Interviewer: The target is a DUF2470 domain-containing protein from Microbacterium, possibly just one domain of it, and the binder is a helical miniprotein of 93 residues.

Target: MKRVTYDDATYLIAADAAEALSEYARVLAHAGSADAVTLRCLSSDGDAVQATFLLHAHTPLLVEPTSCELDAPDNGDAIGELRDRIDRMQHPASRGNEQP

Starting binder: SKRLREAIEEFFEENGDKYWNEAGPVTAEELYEFYKEQGISKEGALALLERSILFYYRLYQRAKEKGDKELAHFAAREFVKLVKLFMIFENSN

In silico complex, binder last:
């Protein structure tokens, strides 16, 4: 797992999910875009919770490594969706409204 | 802070050096460079470390209550690692 700080909240998230979240945040910031992403996280109470991350150029998001090999809450579908969104933003077929 | 000191004292009173040796030595250089790249000041780094230490102390307590030995072990190791880093950062200039 990786430790994710979002504003004043801290979560543990599957390493691949946290990396996809961070990469998507960077892609959105570069494009001047915004989006919302919901991931299953481990809270400080040891409970699986859903957290929604509002991503934009100034998102207060920090992703830190841990030495954890424990199973994190499952985000397989969310990771797939994040990677699809990243791909669409980086390829012509995924572009929305553009302005010159 | 008082919350941080109490958590540290309670943890080591309960566990002694058990996790201290298991966590091994830590170096601050990589973490210091990471925080600098993020634009985080020394005061900001100490505040972030305190929040993370307290996060793992609560996680450790909750994992123990649930009988989740693997999660408790992980939280204890991360707690000690971050306490070591906090002590290093606190004494830096």
């Amino acid at each position: 797992m990786k430790r994710v700080t979002y504003d004043d909240a801290t979560y543990l998230i599957a390493a691949d999910a946290a990396e996809a979240l961070s990469e998507y945040a960077r892609v959105l910031a570069h494009a001047g875009s915004a989006d919302a992403v919901t991931l299953r996280c481990l809270s400080s109470d040891g409970d699986a919770v859903q957290a929604t991350f509002l991503l934009h150029a100034h998102t207060p998001l920090l992703v830190e490594p841990t030495s954890c090999e424990l199973d994190a809450p499952d985000n397989g579908d969310a990771i797939g969706e994040l990677r699809d969104r990243i791909d669409r933003m980086q390829h012509p077929a995924s572009r929305g409204n553009e302005q010159p | 802070s008082k919350r941080l000191r109490e958590a540290i004292e309670e943890f080591f009173e309960e566990n002694g050096d058990k996790y201290w040796n298991e966590a091994g030595p830590v170096t601050a250089e990589e973490l210091y460079e990471f925080y600098k790249e993020q634009g985080i000041s020394k005061e900001g780094a100490l505040a972030l470390l305190e929040r993370s230490i307290l996060f793992y102390y609560r996680l450790y307590q909750r994992a123990k209550e649930k009988g989740d030995k693997e999660l408790a072990h992980f939280a204890a190791r991360e707690f000690v690692k971050l306490v070591k880093l906090f002590m290093i950062f606190e004494n830096s200039n």

What is the site like?

Designer: It combines strands and loops. The target's strands present Arg3, Leu12, Leu62 and Glu64, while its loops carry the acidic Asp45 and Asp47 and the stretch around Ser67. All structures and binding effects here come from computation rather than measurement.

Interviewer: What does L82R, in the binder's fourth helix, do to the starting design, our baseline?

Designer: It is predicted to impair binding. Leu82 only grazes the target's Arg3, and the mutant cannot be placed reliably. Putting one positive charge beside another is a plausible cause.

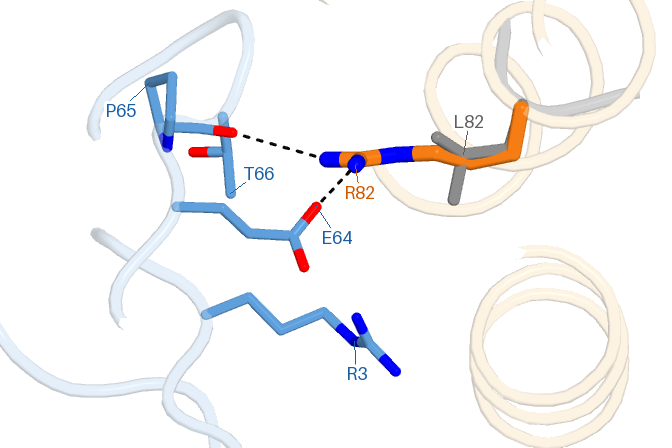
L82R near the target's Arg3, Glu64, Pro65 and Thr66, with the old side chain gray, the new one orange and target residues blue. Throughout, dashed lines are the polar contacts of just the one model drawn; only those that persist from model to model count as bonds in the text.

Interviewer: And R77K, on the same helix?

Designer: The prediction is essentially unchanged. Neither arginine nor lysine makes a lasting contact with the target here, and the swap preserves the charge, so little seems to be at stake. The baseline keeps Arg77.

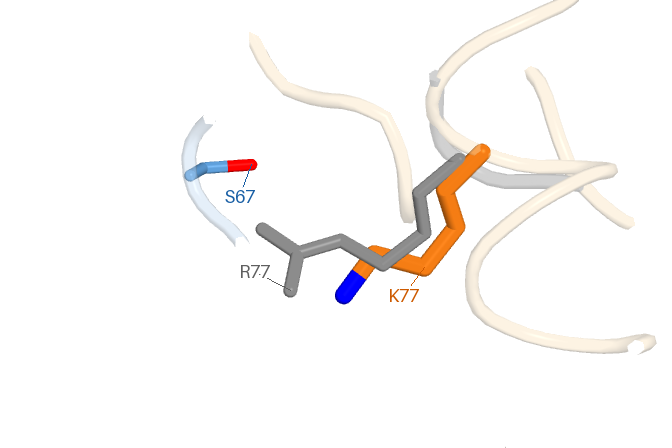
R77K with the target's Ser67.

Interviewer: How does R62W, in the third helix, fare?

Designer: It is predicted to bind far worse. Arg62 lies against the target's Asp45 and forms a salt bridge with it, whereas the tryptophan mutant has no trustworthy pose. A bulky, rigid ring probably fits poorly against this polar, acidic loop.

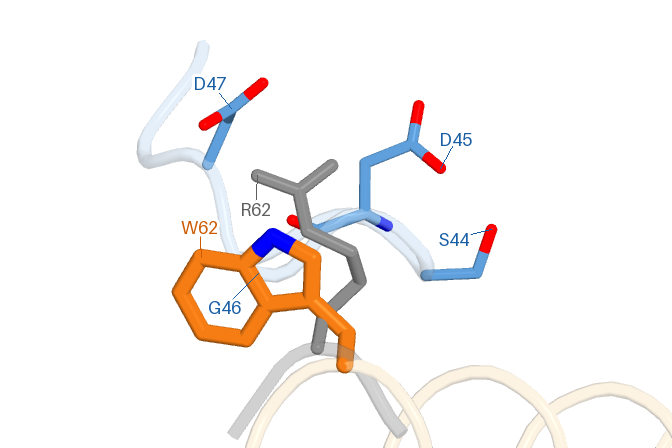
R62W beside the target's Ser44, Asp45, Gly46 and Asp47.

Interviewer: What about E78N, back on the fourth helix?

Designer: The modelled interaction gets much weaker. Glu78 hydrogen-bonds to the target's Ser67, and with asparagine the binder's position becomes uncertain. Asparagine can form hydrogen bonds too, but it is shorter and uncharged, so reach or charge may matter.

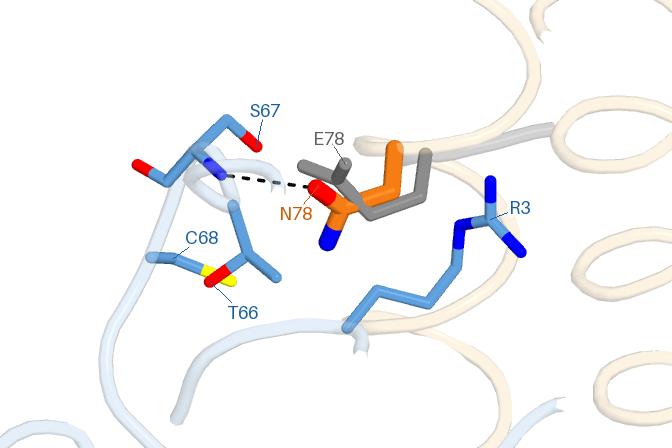
E78N with the target's Arg3, Thr66, Ser67 and Cys68.

Interviewer: What happens with F55T, in the third helix?

Designer: That mutant comes out far behind in the prediction. Phe55 spreads its ring over the target's Thr10, Tyr11, Leu12, Ser43 and Ser44. No convincing complex emerges with threonine, which is presumably too small to cover that surface.

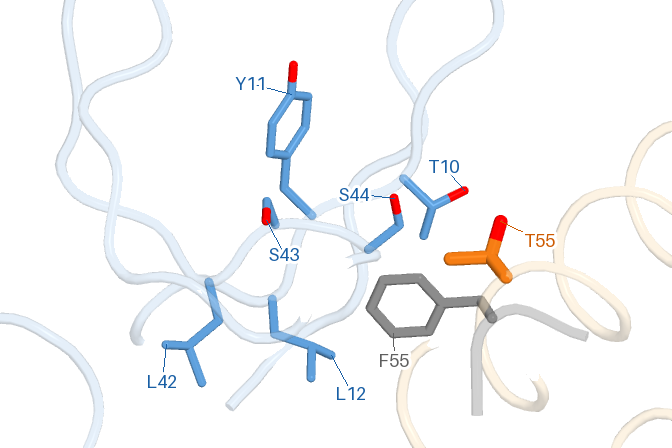
F55T against the target's Thr10, Tyr11, Leu12, Ser43 and Ser44.

Interviewer: And R51I, one helical turn earlier?

Designer: It is predicted to diminish binding sharply. Arg51 donates a hydrogen bond to the backbone of the target's Asp8. Isoleucine's side chain offers neither a donor nor a positive charge for that acidic loop, which may be why the mutant finds no dependable pose.

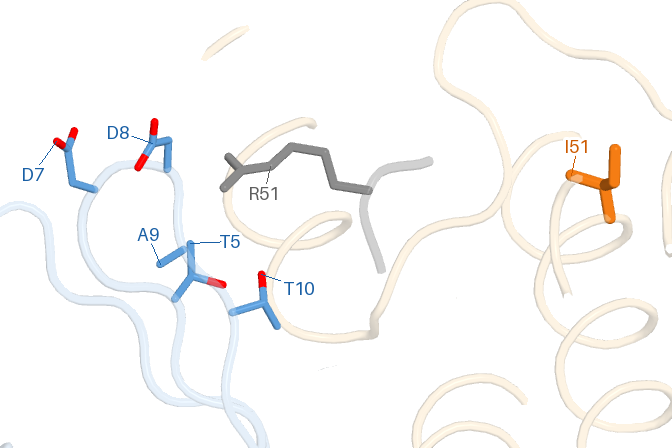
R51I laid onto the earlier design's pose, near the target's Thr5, Asp7, Asp8 and Thr10.

Interviewer: What does E78I do?

Designer: It is predicted to bind worse. Isoleucine cannot reproduce Glu78's hydrogen bond to the target's Ser67, and the docking is again unreliable. Both replacements remove a long, acidic side chain, though the contacts don't explain why asparagine costs more.

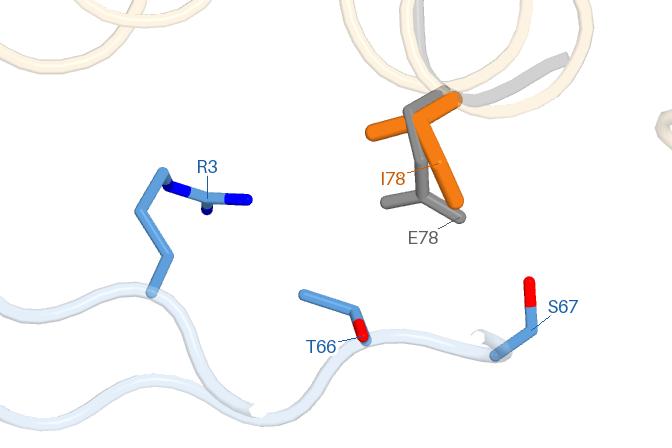
E78I laid onto the earlier design's pose, near the target's Arg3, Thr66 and Ser67.

Interviewer: How about I40M, in the loop before the third helix?

Designer: Predicted binding stays about level. Ile40 rests on the target's Leu62, while methionine makes no persistent contact. That small hydrophobic touch therefore looks dispensable, but with nothing gained, the baseline retains isoleucine.

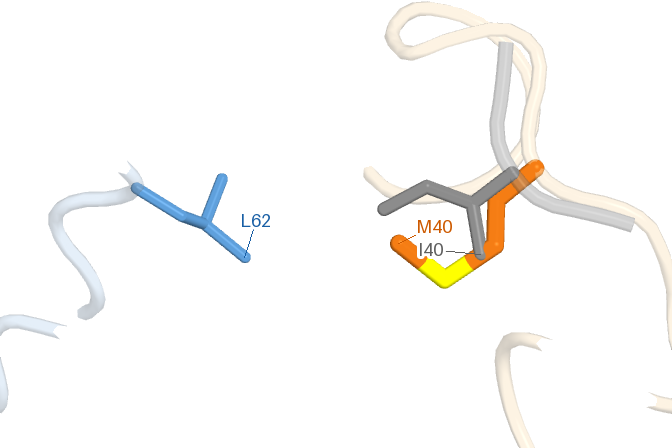
I40M next to the target's Leu62.

Interviewer: And L48N, early in the third helix?

Designer: The modelled interaction gets stronger. Leu48 merely brushes the target's Thr5 and Leu62, whereas Asn48 hydrogen-bonds to its Glu64. An amide can donate to that carboxylate as leucine cannot, so the gain likely comes from trading a loose nonpolar contact for a matched polar one. This mutant becomes the baseline.

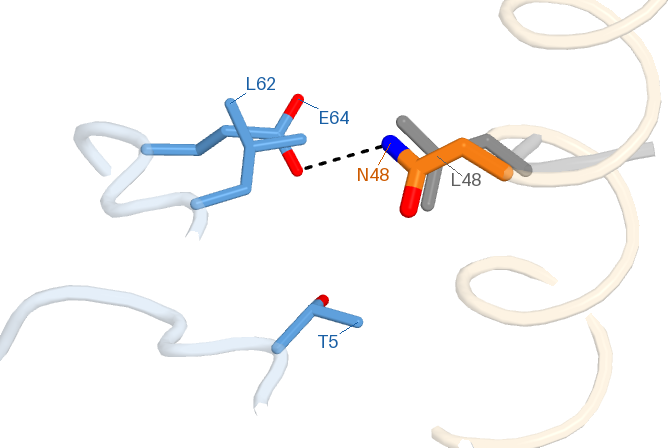
L48N with the target's Thr5, Leu62 and Glu64.

Interviewer: With Asn48 in place, what does F55S do?

Designer: It is predicted to impair binding severely. The swap removes the ring covering the target's Thr10 to Leu12, Ser43 and Ser44, and no reliable pose remains. Serine and threonine are both small and polar, suggesting that this patch needs a broad hydrophobic face.

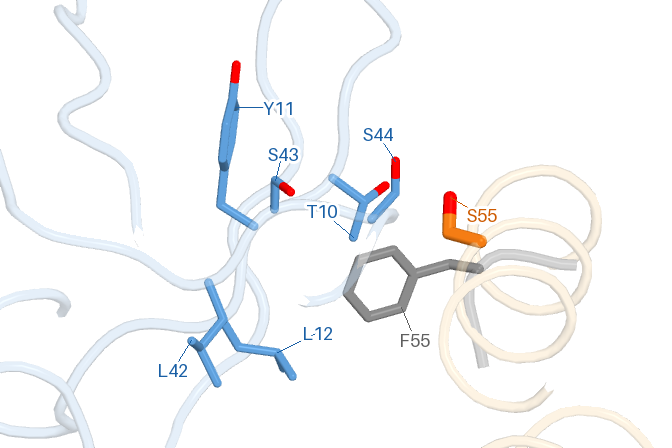
F55S against the target's Thr10, Tyr11, Leu12, Ser43 and Ser44.

Interviewer: What about L71F, in the fourth helix?

Designer: The prediction puts it far behind. In the baseline, Leu71 lightly touches the target's Leu42, Gly46 and Leu70, and with phenylalanine the arrangement is in doubt. Light contact need not mean spare room: the ring may crowd the target or the binder's own helices.

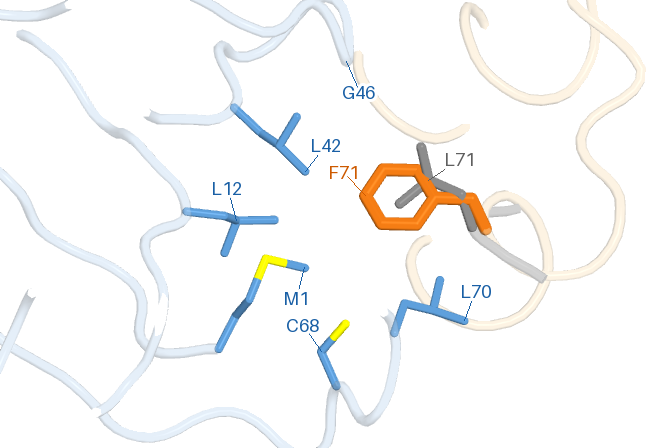
L71F among the target's Leu12, Leu42, Gly46, Cys68 and Leu70.

Interviewer: And L59E, in the middle of the third helix?

Designer: That mutant is predicted to bind much worse. Leu59 makes a backbone-to-backbone hydrogen bond with the target's Ser44. Glutamate could in principle keep that bond, yet the complex is not placed with any certainty. I suspect its negative charge is unwelcome so near the target's Asp45.

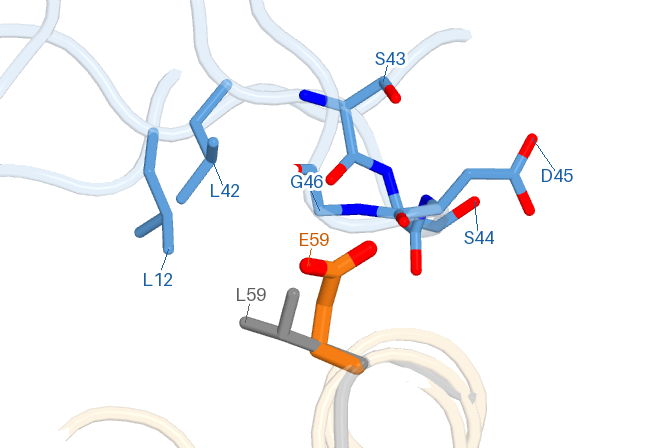
L59E laid onto the earlier design's pose, near the target's Leu12, Leu42, Ser44 and Asp45.

Interviewer: How does Y56F, on that same helix, turn out?

Designer: The modelled interaction weakens greatly. Tyr56 leans on the target's Arg3 and Leu12 and also hydrogen-bonds to Arg3. Phenylalanine keeps the ring but gives no credible pose. Since only the hydroxyl is missing, its bond to Arg3 is probably important.

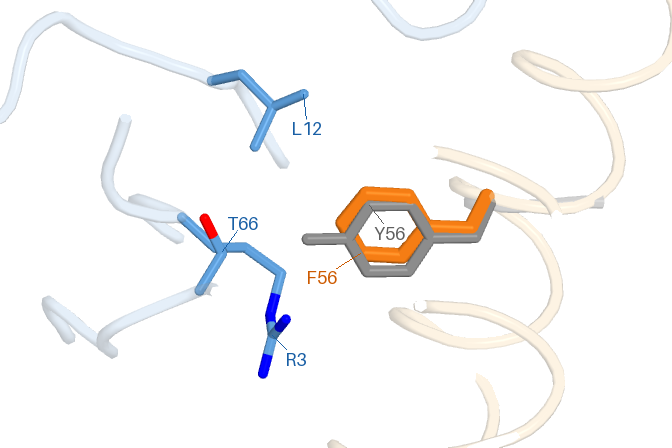
Y56F with the target's Arg3, Leu12 and Thr66.

Interviewer: What about K66R, toward the end of that helix?

Designer: It makes no real difference to predicted binding. Lys66 hydrogen-bonds to the backbone of the target's Asp45 and forms a salt bridge with Asp47. Arginine keeps both and adds a hydrogen bond to the Gly46 backbone, without evident benefit. Either positive side chain seems to serve, and lysine stays.

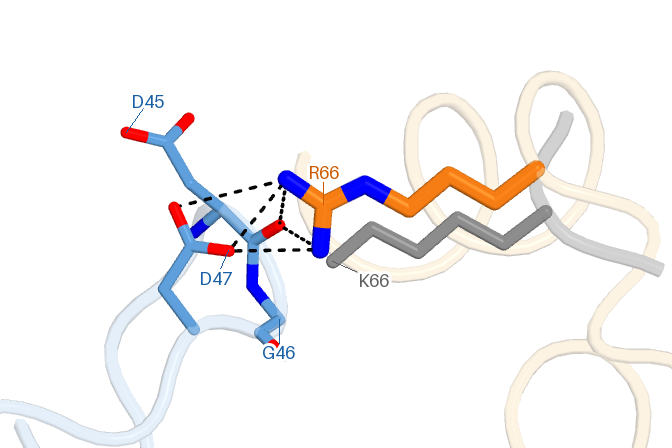
K66R beside the target's Asp45, Gly46 and Asp47.

Interviewer: And R62Q?

Designer: It comes out about even in the prediction, so Arg62 remains. In the current baseline, Arg62 lies against the target's Asp45 without the earlier salt bridge, and glutamine sits there similarly. Taken with the tryptophan mutant, this suggests that a flexible, polar side chain matters more than the charge.

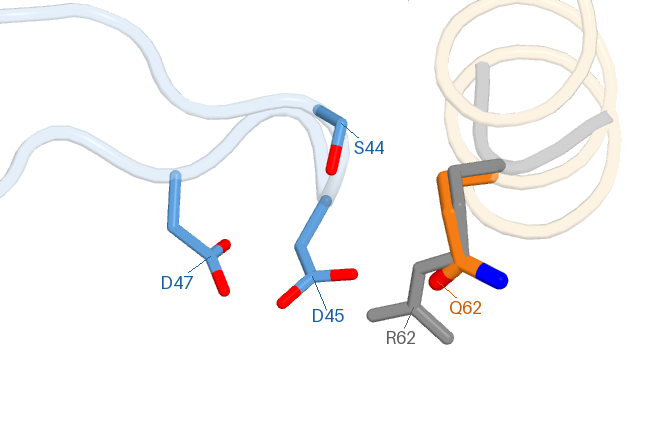
R62Q beside the target's Ser44, Asp45 and Asp47.

Interviewer: What does S52G do in the third helix?

Designer: It is predicted to diminish binding. Ser52 sits against the target's Arg3 and hydrogen-bonds to it, while glycine hardly reaches it. Losing that bond is the likely cause, although glycine can also loosen a helix.

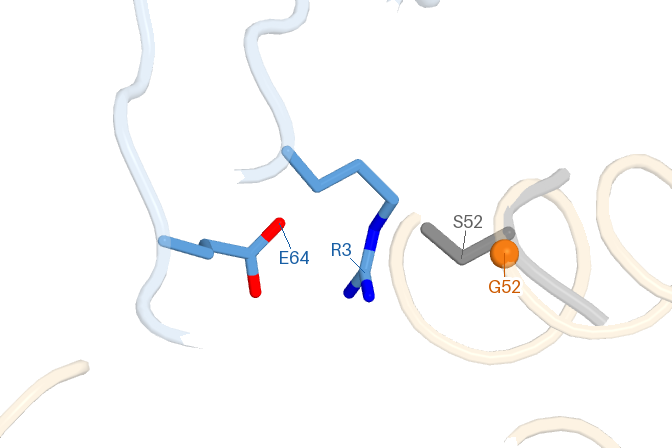
S52G with the target's Arg3 and Glu64.

Interviewer: And K81R, in the fourth helix?

Designer: The modelled interaction holds roughly steady. Lys81 just skims the target's Ser67, whereas arginine brings its positive charge close to the target's Arg3. That apparently carries little net cost, but the baseline keeps lysine.

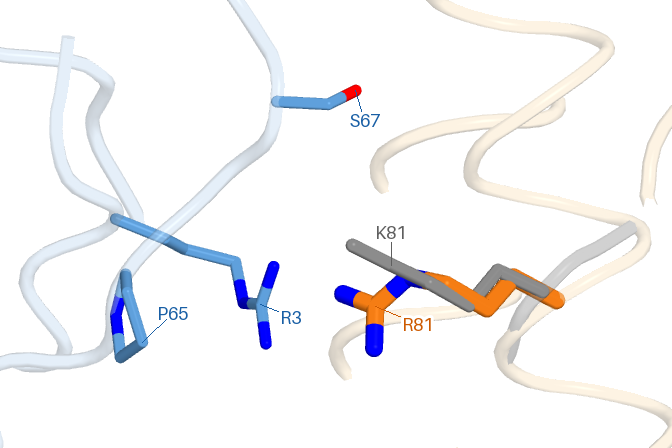
K81R near the target's Arg3, Pro65 and Ser67.

Interviewer: How does R51Y fare?

Designer: It is predicted to bind far worse. In this baseline, Arg51 has only glancing contact with the target's Thr5, Asp8 and Thr10, yet the tyrosine mutant lacks a settled pose. Those contacts hardly explain such a loss. Tyrosine and isoleucine both remove a positive charge near an acidic loop, which may be the common cause.

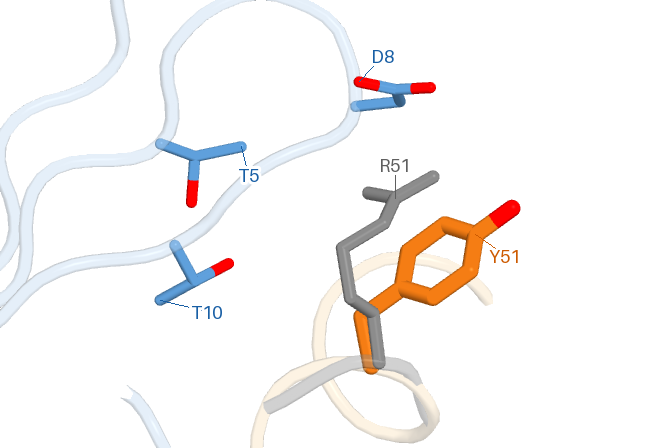
R51Y with the target's Thr5, Asp8 and Thr10.

Interviewer: What about P25A, in the loop before the second helix?

Designer: It is predicted to boost binding greatly. Pro25 has no stable contact with the target, but Ala25 nestles against Ser67 and hydrogen-bonds to it through its own backbone. Replacing proline frees a backbone NH and relaxes the loop, which may let it settle there.

Other contacts shift too. The binder's Leu31 and Phe34 now meet the target's Pro65, Phe34 leaves Leu62, and Asn48 gains a hydrogen bond to the target's Thr5. The benefit may be spread across these changes. This mutant becomes the baseline.

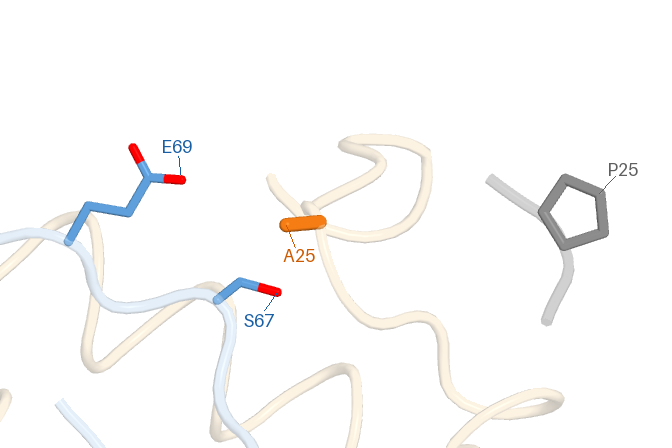
P25A near the target's Ser67 and Glu69, with the old binder laid onto the new pose.

Interviewer: Which design is best overall?

Designer: The one carrying L48N+P25A. It is predicted to bind far better than the starting design, and its interface is modelled with confidence.

Final binder: SKRLREAIEEFFEENGDKYWNEAGAVTAEELYEFYKEQGISKEGALANLERSILFYYRLYQRAKEKGDKELAHFAAREFVKLVKLFMIFENSN

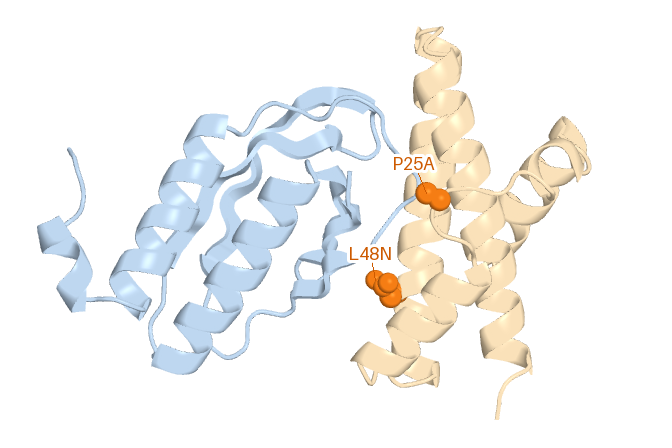
The whole final complex, with the target pale blue, the binder pale orange and the side chains that differ from the start as orange spheres.

Interviewer: So what does this target want from a binder?

Designer: The predictions favor a third helix that pairs aromatic packing with well-placed polar groups. That means a broad ring at binder position 55 over the target's Thr10 to Leu12, and hydroxyls at Ser52 and Tyr56 for the target's Arg3. Position 48 does well with an amide that reaches the target's Glu64 and Thr5.

Facing the acidic loops, they favor arginine at binder position 51, leucine at 59, a flexible polar residue such as arginine or glutamine at 62, and lysine or arginine at 66.

Around the target's Ser67, they favor glutamate at binder position 78 and alanine over proline at 25, where the backbones of Ala25 and Val26 both form hydrogen bonds. The binder's Leu31, Phe34 and Tyr35 cover the target's neighboring Glu64 and Pro65, though no swap tests them.

Binder positions 40, 77 and 81 tolerate the conservative swaps tried. The predictions argue against small polar residues at 55, bulky rings at 51, 62 or 71, an acid at 59, arginine at 82, and removing either hydroxyl that meets the target's Arg3.